A tryptophan in one of the target's helices offers its broad ring to the starting binder, with a second tryptophan and a strand aspartate nearby. The target is a polymerase beta nucleotidyltransferase domain-containing protein from Campylobacterales, possibly a single domain of it. All structures and binding outcomes here are computed, with nothing measured in an assay.

Target sequence: MLNEKTRFYGRTKKIDIEVLKNVFNSDRFVYIDIVLLFGSRAVGSYHERSDYDFAVLADEGENRSWGTLSSIWNDIGSSLKLDEVDYDVVDLREATDEMKKSIKKGYVILKGENDDISRILG

Starting minibinder, 83 residues: SSPAKMISDFIAFMSHFSSPAAIRLIEILSYYLEIVEELNGRGAEKIVDGLEEDVNEVLDRLSDKVKRKTLLFMSQLKELAAQ

The binder meets the target mainly through its helices 1 and 4. A script chooses the swaps, always in the binder, and each step builds on the best design so far.

## Step 1: positions 9 and 13

Once p.Asp9Asn/p.Phe13Asn is introduced, the predicted interaction weakens sharply, and the starting design stays. In helix 1, Asp9 lies against target Trp66 and Gly67, while Phe13 covers target Trp66, Leu69, Ser70 and Trp73. The variant has no reliable pose. Losing a large ring from this greasy patch is a plausible cause, but the swaps are not separated.

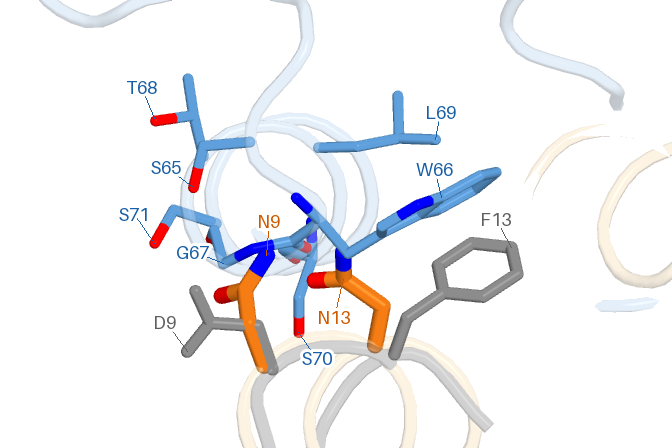
p.Asp9Asn/p.Phe13Asn on the earlier pose near target Trp66, Gly67, Leu69 and Ser70, with old side chains gray, new ones orange and target residues blue. Throughout, dashed lines are the polar contacts of just the one model drawn; only those that persist from model to model count as bonds in the text.

## Step 2: position 16

Following p.His16Leu, the complex shows improved predicted binding, and Leu16 is carried forward. The histidine, in helix 1, hydrogen-bonds to target Ser70 and touches Trp73 and Asn74. Leucine simply rests on Ser70 and Trp73, suggesting that nonpolar cover is worth more here than those bonds. Elsewhere, binder Lys65 leaves target Trp73 for Asp51 and Val85, and binder Ala12 and Ser18 lose hydrogen bonds.

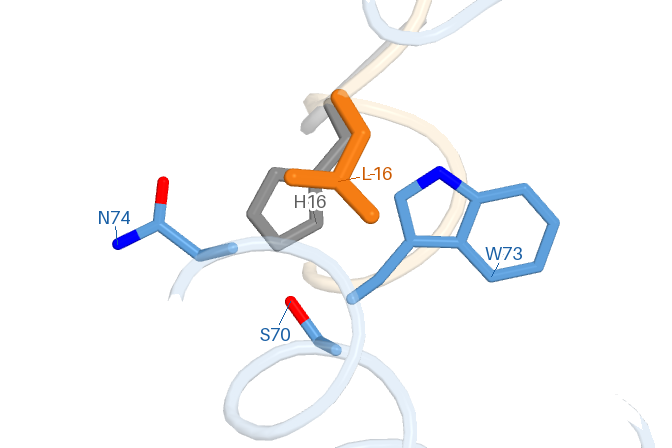
p.His16Leu beside target Ser70, Trp73 and Asn74.

## Step 3: positions 22 and 62

The outcome of p.Ala22Asn/p.Leu62Trp is a large predicted loss, so neither swap is kept. Position 22 in helix 2 and position 62 in a loop make no lasting target contact before or after. Binder Lys69 slips off target Leu69, but the contacts do little to explain so large a drop.

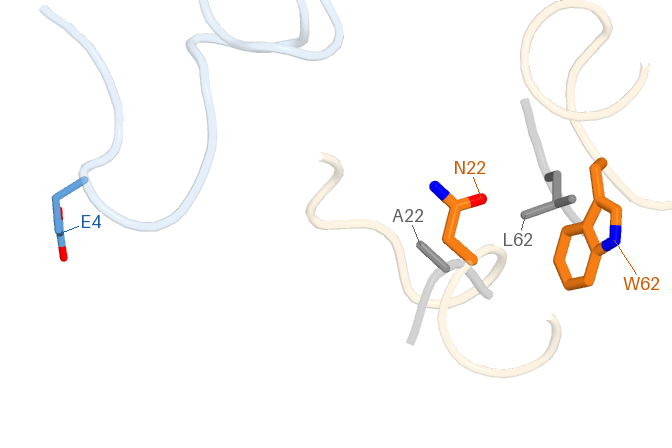
p.Ala22Asn/p.Leu62Trp with target Glu4.

## Step 4: positions 16 and 69

Against the best design so far, p.Leu16His/p.Lys69Met is predicted to be far worse and is dropped. No dependable pose emerges. Lys69, in helix 4, lies along target Trp66, Leu69 and Trp73, forms a salt bridge with Asp88 and hydrogen-bonds to the Val89 backbone. The variant is just the starting design with Met69, so losing lysine's polar tip probably matters beyond the return of His16.

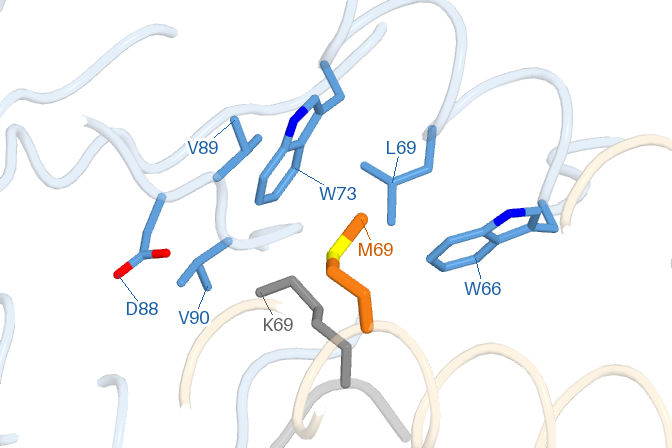
p.Lys69Met among target Trp66, Leu69, Trp73, Asp88 and Val89.

## Step 5: positions 9 and 20

With p.Asp9Val/p.Pro20Ile in place, the modelled interaction becomes much weaker, and the pair is discarded. Asp9 sits against target Trp66 and Gly67, whereas Pro20 in helix 2 only grazes target Met1 and Leu2. The variant cannot be placed with confidence, and either swap could be responsible.

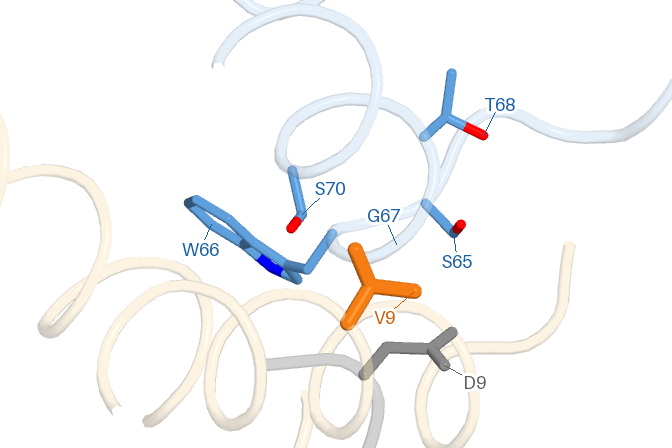
p.Asp9Val, laid onto the earlier pose, near target Trp66 and Gly67.

## Step 6: positions 16 and 65

After p.Leu16Asp/p.Lys65Ile, predicted binding is severely impaired, leaving the best design so far unchanged. The pose becomes uncertain. Aspartate puts a charge where Leu16 covers target Trp73. In helix 4, isoleucine cannot reproduce Lys65's salt bridge to target Asp51 or its hydrogen bonds to the Val85 and Tyr87 backbone. Both could be costly.

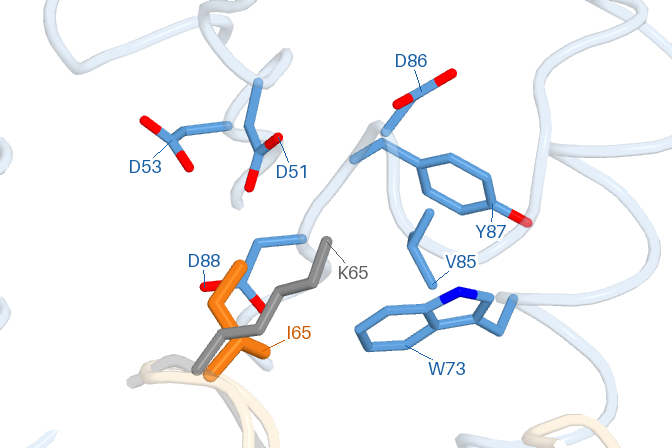
p.Lys65Ile, laid onto the earlier pose, near target Asp51, Val85, Tyr87 and Asp88.

## Step 7: position 9

The predicted result of p.Asp9Phe is a large loss, and Asp9 stays. No convincing pose remains, and this time position 9 alone accounts for it. Although the neighbouring target Trp66 is aromatic, the spot beside Gly67 may be too tight for a ring, or may need aspartate's charge.

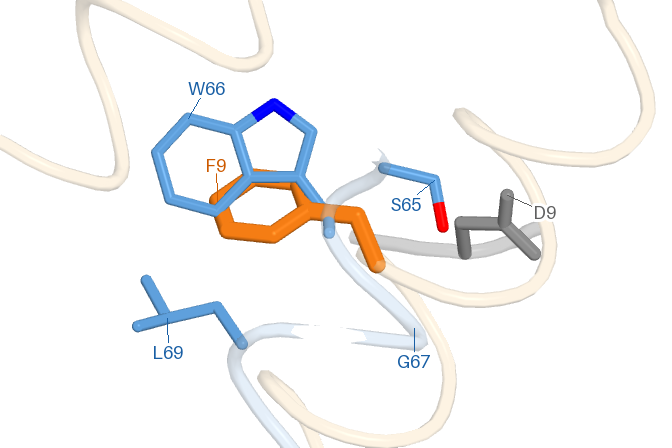
p.Asp9Phe, laid onto the earlier pose, near target Ser65, Trp66 and Gly67.

## Step 8: positions 12 and 69

Compared with the best design so far, p.Ala12Glu/p.Lys69His is predicted to be better, and both swaps are carried forward. In helix 1, Ala12 skims target Ser70, and Glu12 only skims Gly67 and Ser70. His69 gives up lysine's contact with target Leu69 and Trp73, but keeps Trp66 and the bond to the Val89 backbone, and holds Asp88 by a hydrogen bond in place of a salt bridge. Binder Lys65 shifts from target Val85 back to Trp73 and the Glu84 backbone. The credit cannot be divided yet.

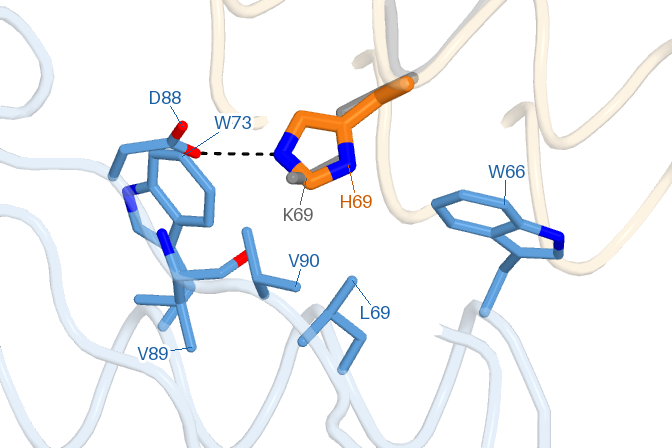
p.Lys69His among target Trp66, Leu69, Trp73, Asp88 and Val89.

## Step 9: position 16

Once p.Leu16Asp is introduced by itself, the predicted interaction weakens drastically, and Leu16 remains. The variant finds no trustworthy pose. Burying a carboxylate against target Ser70 and Trp73 is probably expensive, and this swap may have been enough to cause the loss in step 6.

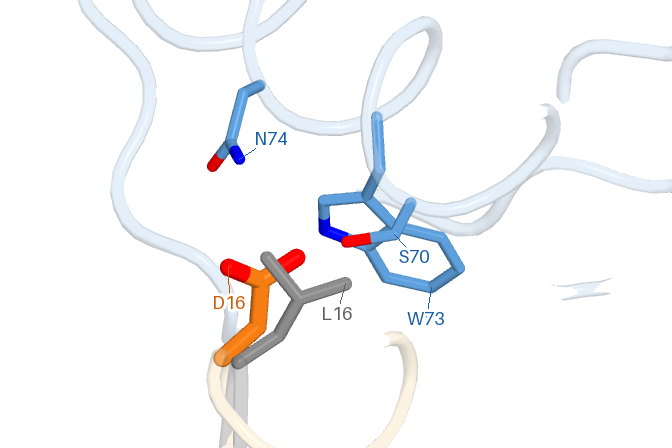
p.Leu16Asp, laid onto the earlier pose, beside target Ser70, Trp73 and Asn74.

## Step 10: position 16

Following p.Leu16Gln, the complex shows greatly impaired predicted binding, so the swap is dropped. Glutamine still touches target Trp73 but loses leucine's contact with Ser70. Even an uncharged polar group seems to suit this spot poorly, in line with histidine's showing.

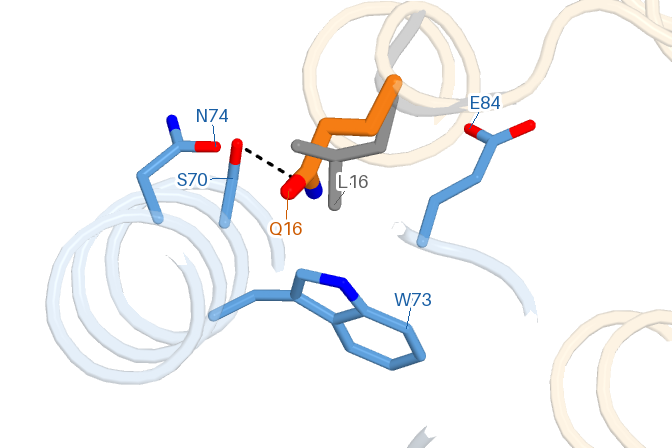
p.Leu16Gln near target Ser70, Trp73, Asn74 and Glu84.

## Step 11: positions 16 and 69

For p.Leu16Val/p.His69Lys, the computed outcome is a heavy loss, and neither swap is retained. Val16 touches target Trp73 and Glu84 but no longer Ser70. Lys69 regains target Leu69 and the salt bridge to Asp88. Valine may be too short, and its branching suits helices less well, but the lysine could share the blame.

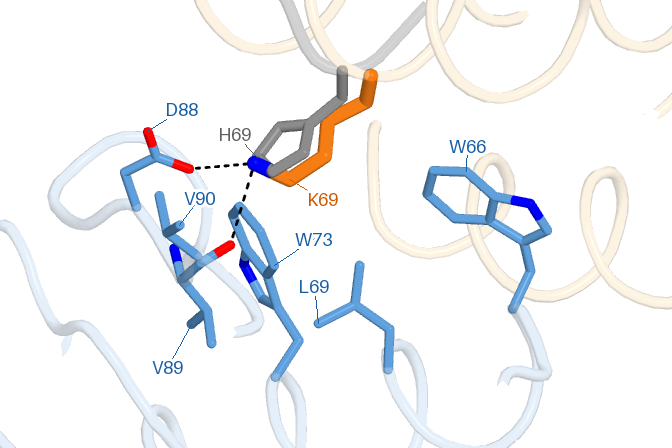
p.His69Lys among target Trp66, Leu69, Trp73, Asp88 and Val89.

## Step 12: position 68

Set against the best design so far, p.Arg68Glu is predicted to be much worse, and Arg68 stays. From helix 4, the arginine forms a salt bridge with target Asp88 and leans on Met99. Glutamate only brushes Met99, and binder Leu16 loses target Ser70. Replacing attraction to Asp88 with repulsion is the likely cause.

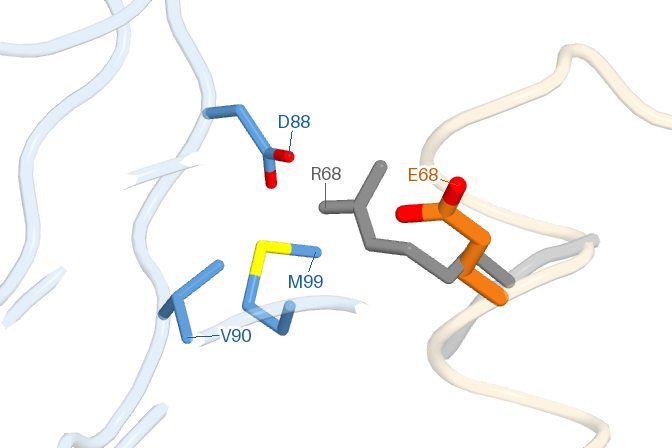
p.Arg68Glu near target Asp88, Val90 and Met99.

## Step 13: position 61

With p.Arg61Tyr, the predicted interaction persists essentially unaltered, and the swap is not adopted. Neither side chain at this helix 3 position keeps contact with the target, which fits the neutral result.

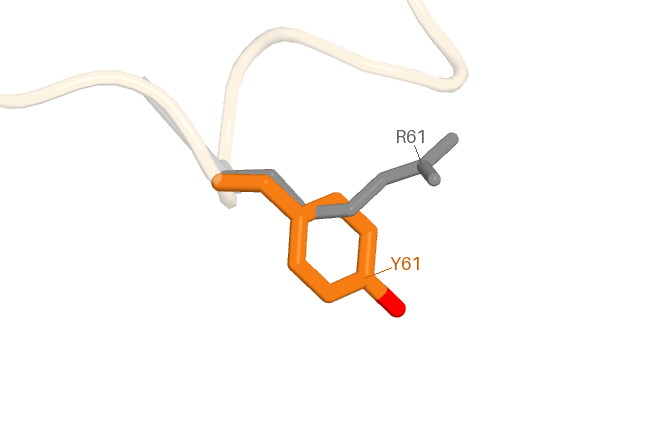
p.Arg61Tyr, with no target residue close enough to draw.

## Step 14: positions 9 and 73

After p.Asp9Glu/p.Phe73Ile, modelled binding is badly impaired, and the pair is set aside. Binder Asp9 and Phe73, the latter in helix 4, both press on target Trp66, and the variant has no settled pose. Glutamate keeps the charge but adds length, while isoleucine removes a ring. Either might spoil the fit around the tryptophan.

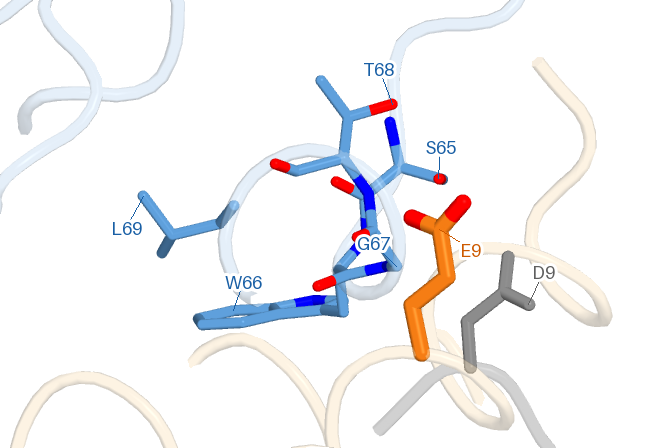
p.Asp9Glu, laid onto the earlier pose, near target Ser65, Trp66 and Gly67.

## Step 15: positions 12 and 61

The outcome of p.Glu12Met/p.Arg61Tyr is a predicted improvement, and both swaps are carried forward. Like glutamate, Met12 only grazes target Gly67 and Ser70, and Tyr61 still has no stable target contact. Binder Asp9 recovers its contact with Gly67, lost in step 8. Since Tyr61 alone is neutral, Met12 is the likelier source of the gain, perhaps by removing a charge at the rim, though the two could act together.

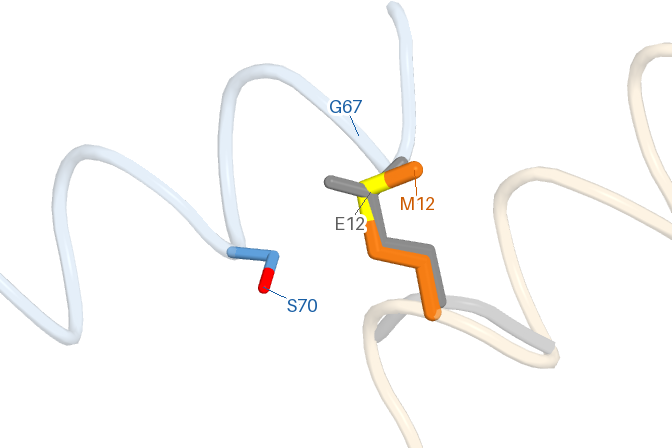
p.Glu12Met beside target Gly67 and Ser70.

## Step 16: positions 13 and 72

Relative to the best design so far, p.Phe13His/p.Leu72Met is predicted to be far worse and is not kept. The pose is unreliable. Histidine brings a smaller, polar ring to Phe13's seat between target Trp66 and Trp73, while methionine is more flexible than Leu72, which meets Trp66 from helix 4. Their effects cannot be told apart.

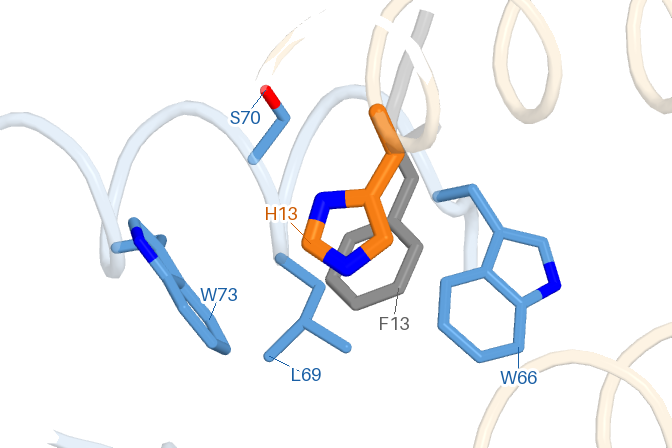
p.Phe13His among target Trp66, Leu69, Ser70 and Trp73.

## Step 17: positions 13 and 65

Once p.Phe13Leu/p.Lys65Phe is introduced, the predicted interaction weakens greatly, and both swaps are dropped. No clear pose is found. Leucine offers less surface than Phe13 to the target's tryptophans. Lys65 lies against target Trp73 and Asp88 and hydrogen-bonds to the Glu84 and Tyr87 backbone, bonds that a phenyl ring cannot make. Either change could explain the result.

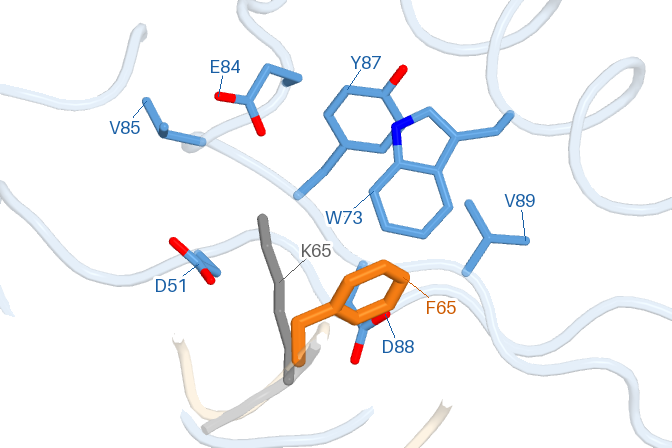
p.Lys65Phe, laid onto the earlier pose, near target Trp73, Glu84, Tyr87 and Asp88.

## Step 18: position 10

Following p.Phe10His, predicted binding falls steeply, and Phe10 stays. The phenylalanine, in helix 1, rests on target Trp66, and the histidine variant has no credible pose. A ring alone is apparently not enough: the position seems to need a nonpolar one, whether for Trp66 or for the binder's own fold.

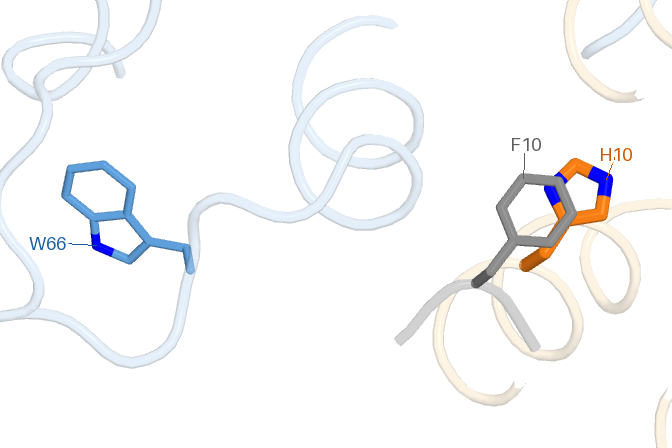
p.Phe10His beside target Trp66.

## Step 19: position 69

The result of p.His69Lys on its own is a predicted loss, and His69 is retained. Lysine keeps target Trp66 and the Val89 bond, adds Leu69 and Trp73, and restores the salt bridge to Asp88. Binder Phe17 and Pro20 also gain contacts, but Lys65 trades target Trp73 and Glu84 for Val85. Histidine may leave Lys65 better placed, and it probably contributed to the gain in step 8. A longer list of contacts need not mean a better design.

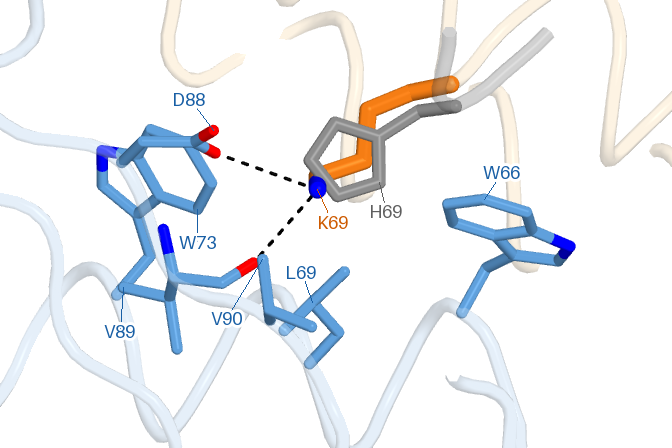
p.His69Lys among target Trp66, Leu69, Trp73, Asp88 and Val89.

## The resulting design

The overall best comes from step 15 and differs from the start by p.Ala12Met/p.His16Leu/p.Arg61Tyr/p.Lys69His. It is predicted to bind far better than the starting design, with a confidently modelled interface.

Final sequence: SSPAKMISDFIMFMSLFSSPAAIRLIEILSYYLEIVEELNGRGAEKIVDGLEEDVNEVLDYLSDKVKRHTLLFMSQLKELAAQ

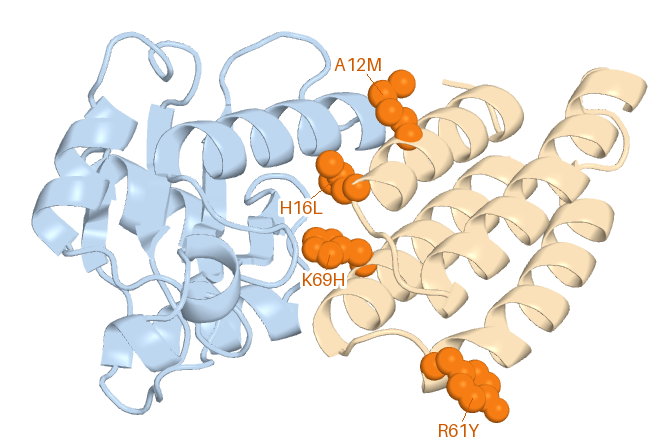
The whole final complex, with the target pale blue, the binder pale orange and side chains that differ from the start as orange spheres.

## What this target wants

The predictions favor close, largely nonpolar cover for the target's two tryptophans. Binder Phe10, Leu72 and Phe73 surround target Trp66, with Asp9 alongside and Gln76 hydrogen-bonding to Trp66 and Glu94. Binder Phe13 spans both tryptophans, and Leu16 and Phe17 cover Trp73. Single swaps support leucine at 16, phenylalanine at 10 and aspartate at 9, while the evidence for 13, 72 and 73 comes only from paired swaps.

Around target Asp88 and the neighbouring backbone, the predictions favor positive charges and hydrogen-bond donors: binder Arg68 for the salt bridge, His69 ahead of lysine, and, on paired evidence only, Lys65. At the rim, methionine appears preferable to glutamate at 12, and position 61 matters little by itself.

The predictions argue against polar or charged side chains at binder position 16, histidine at 10, a bulky ring at 9 and an acid facing target Asp88 from 68. Removing the polar groups at 65 or 69 also looks risky, and even positions without target contacts, such as 22 and 62, cannot be assumed free to change.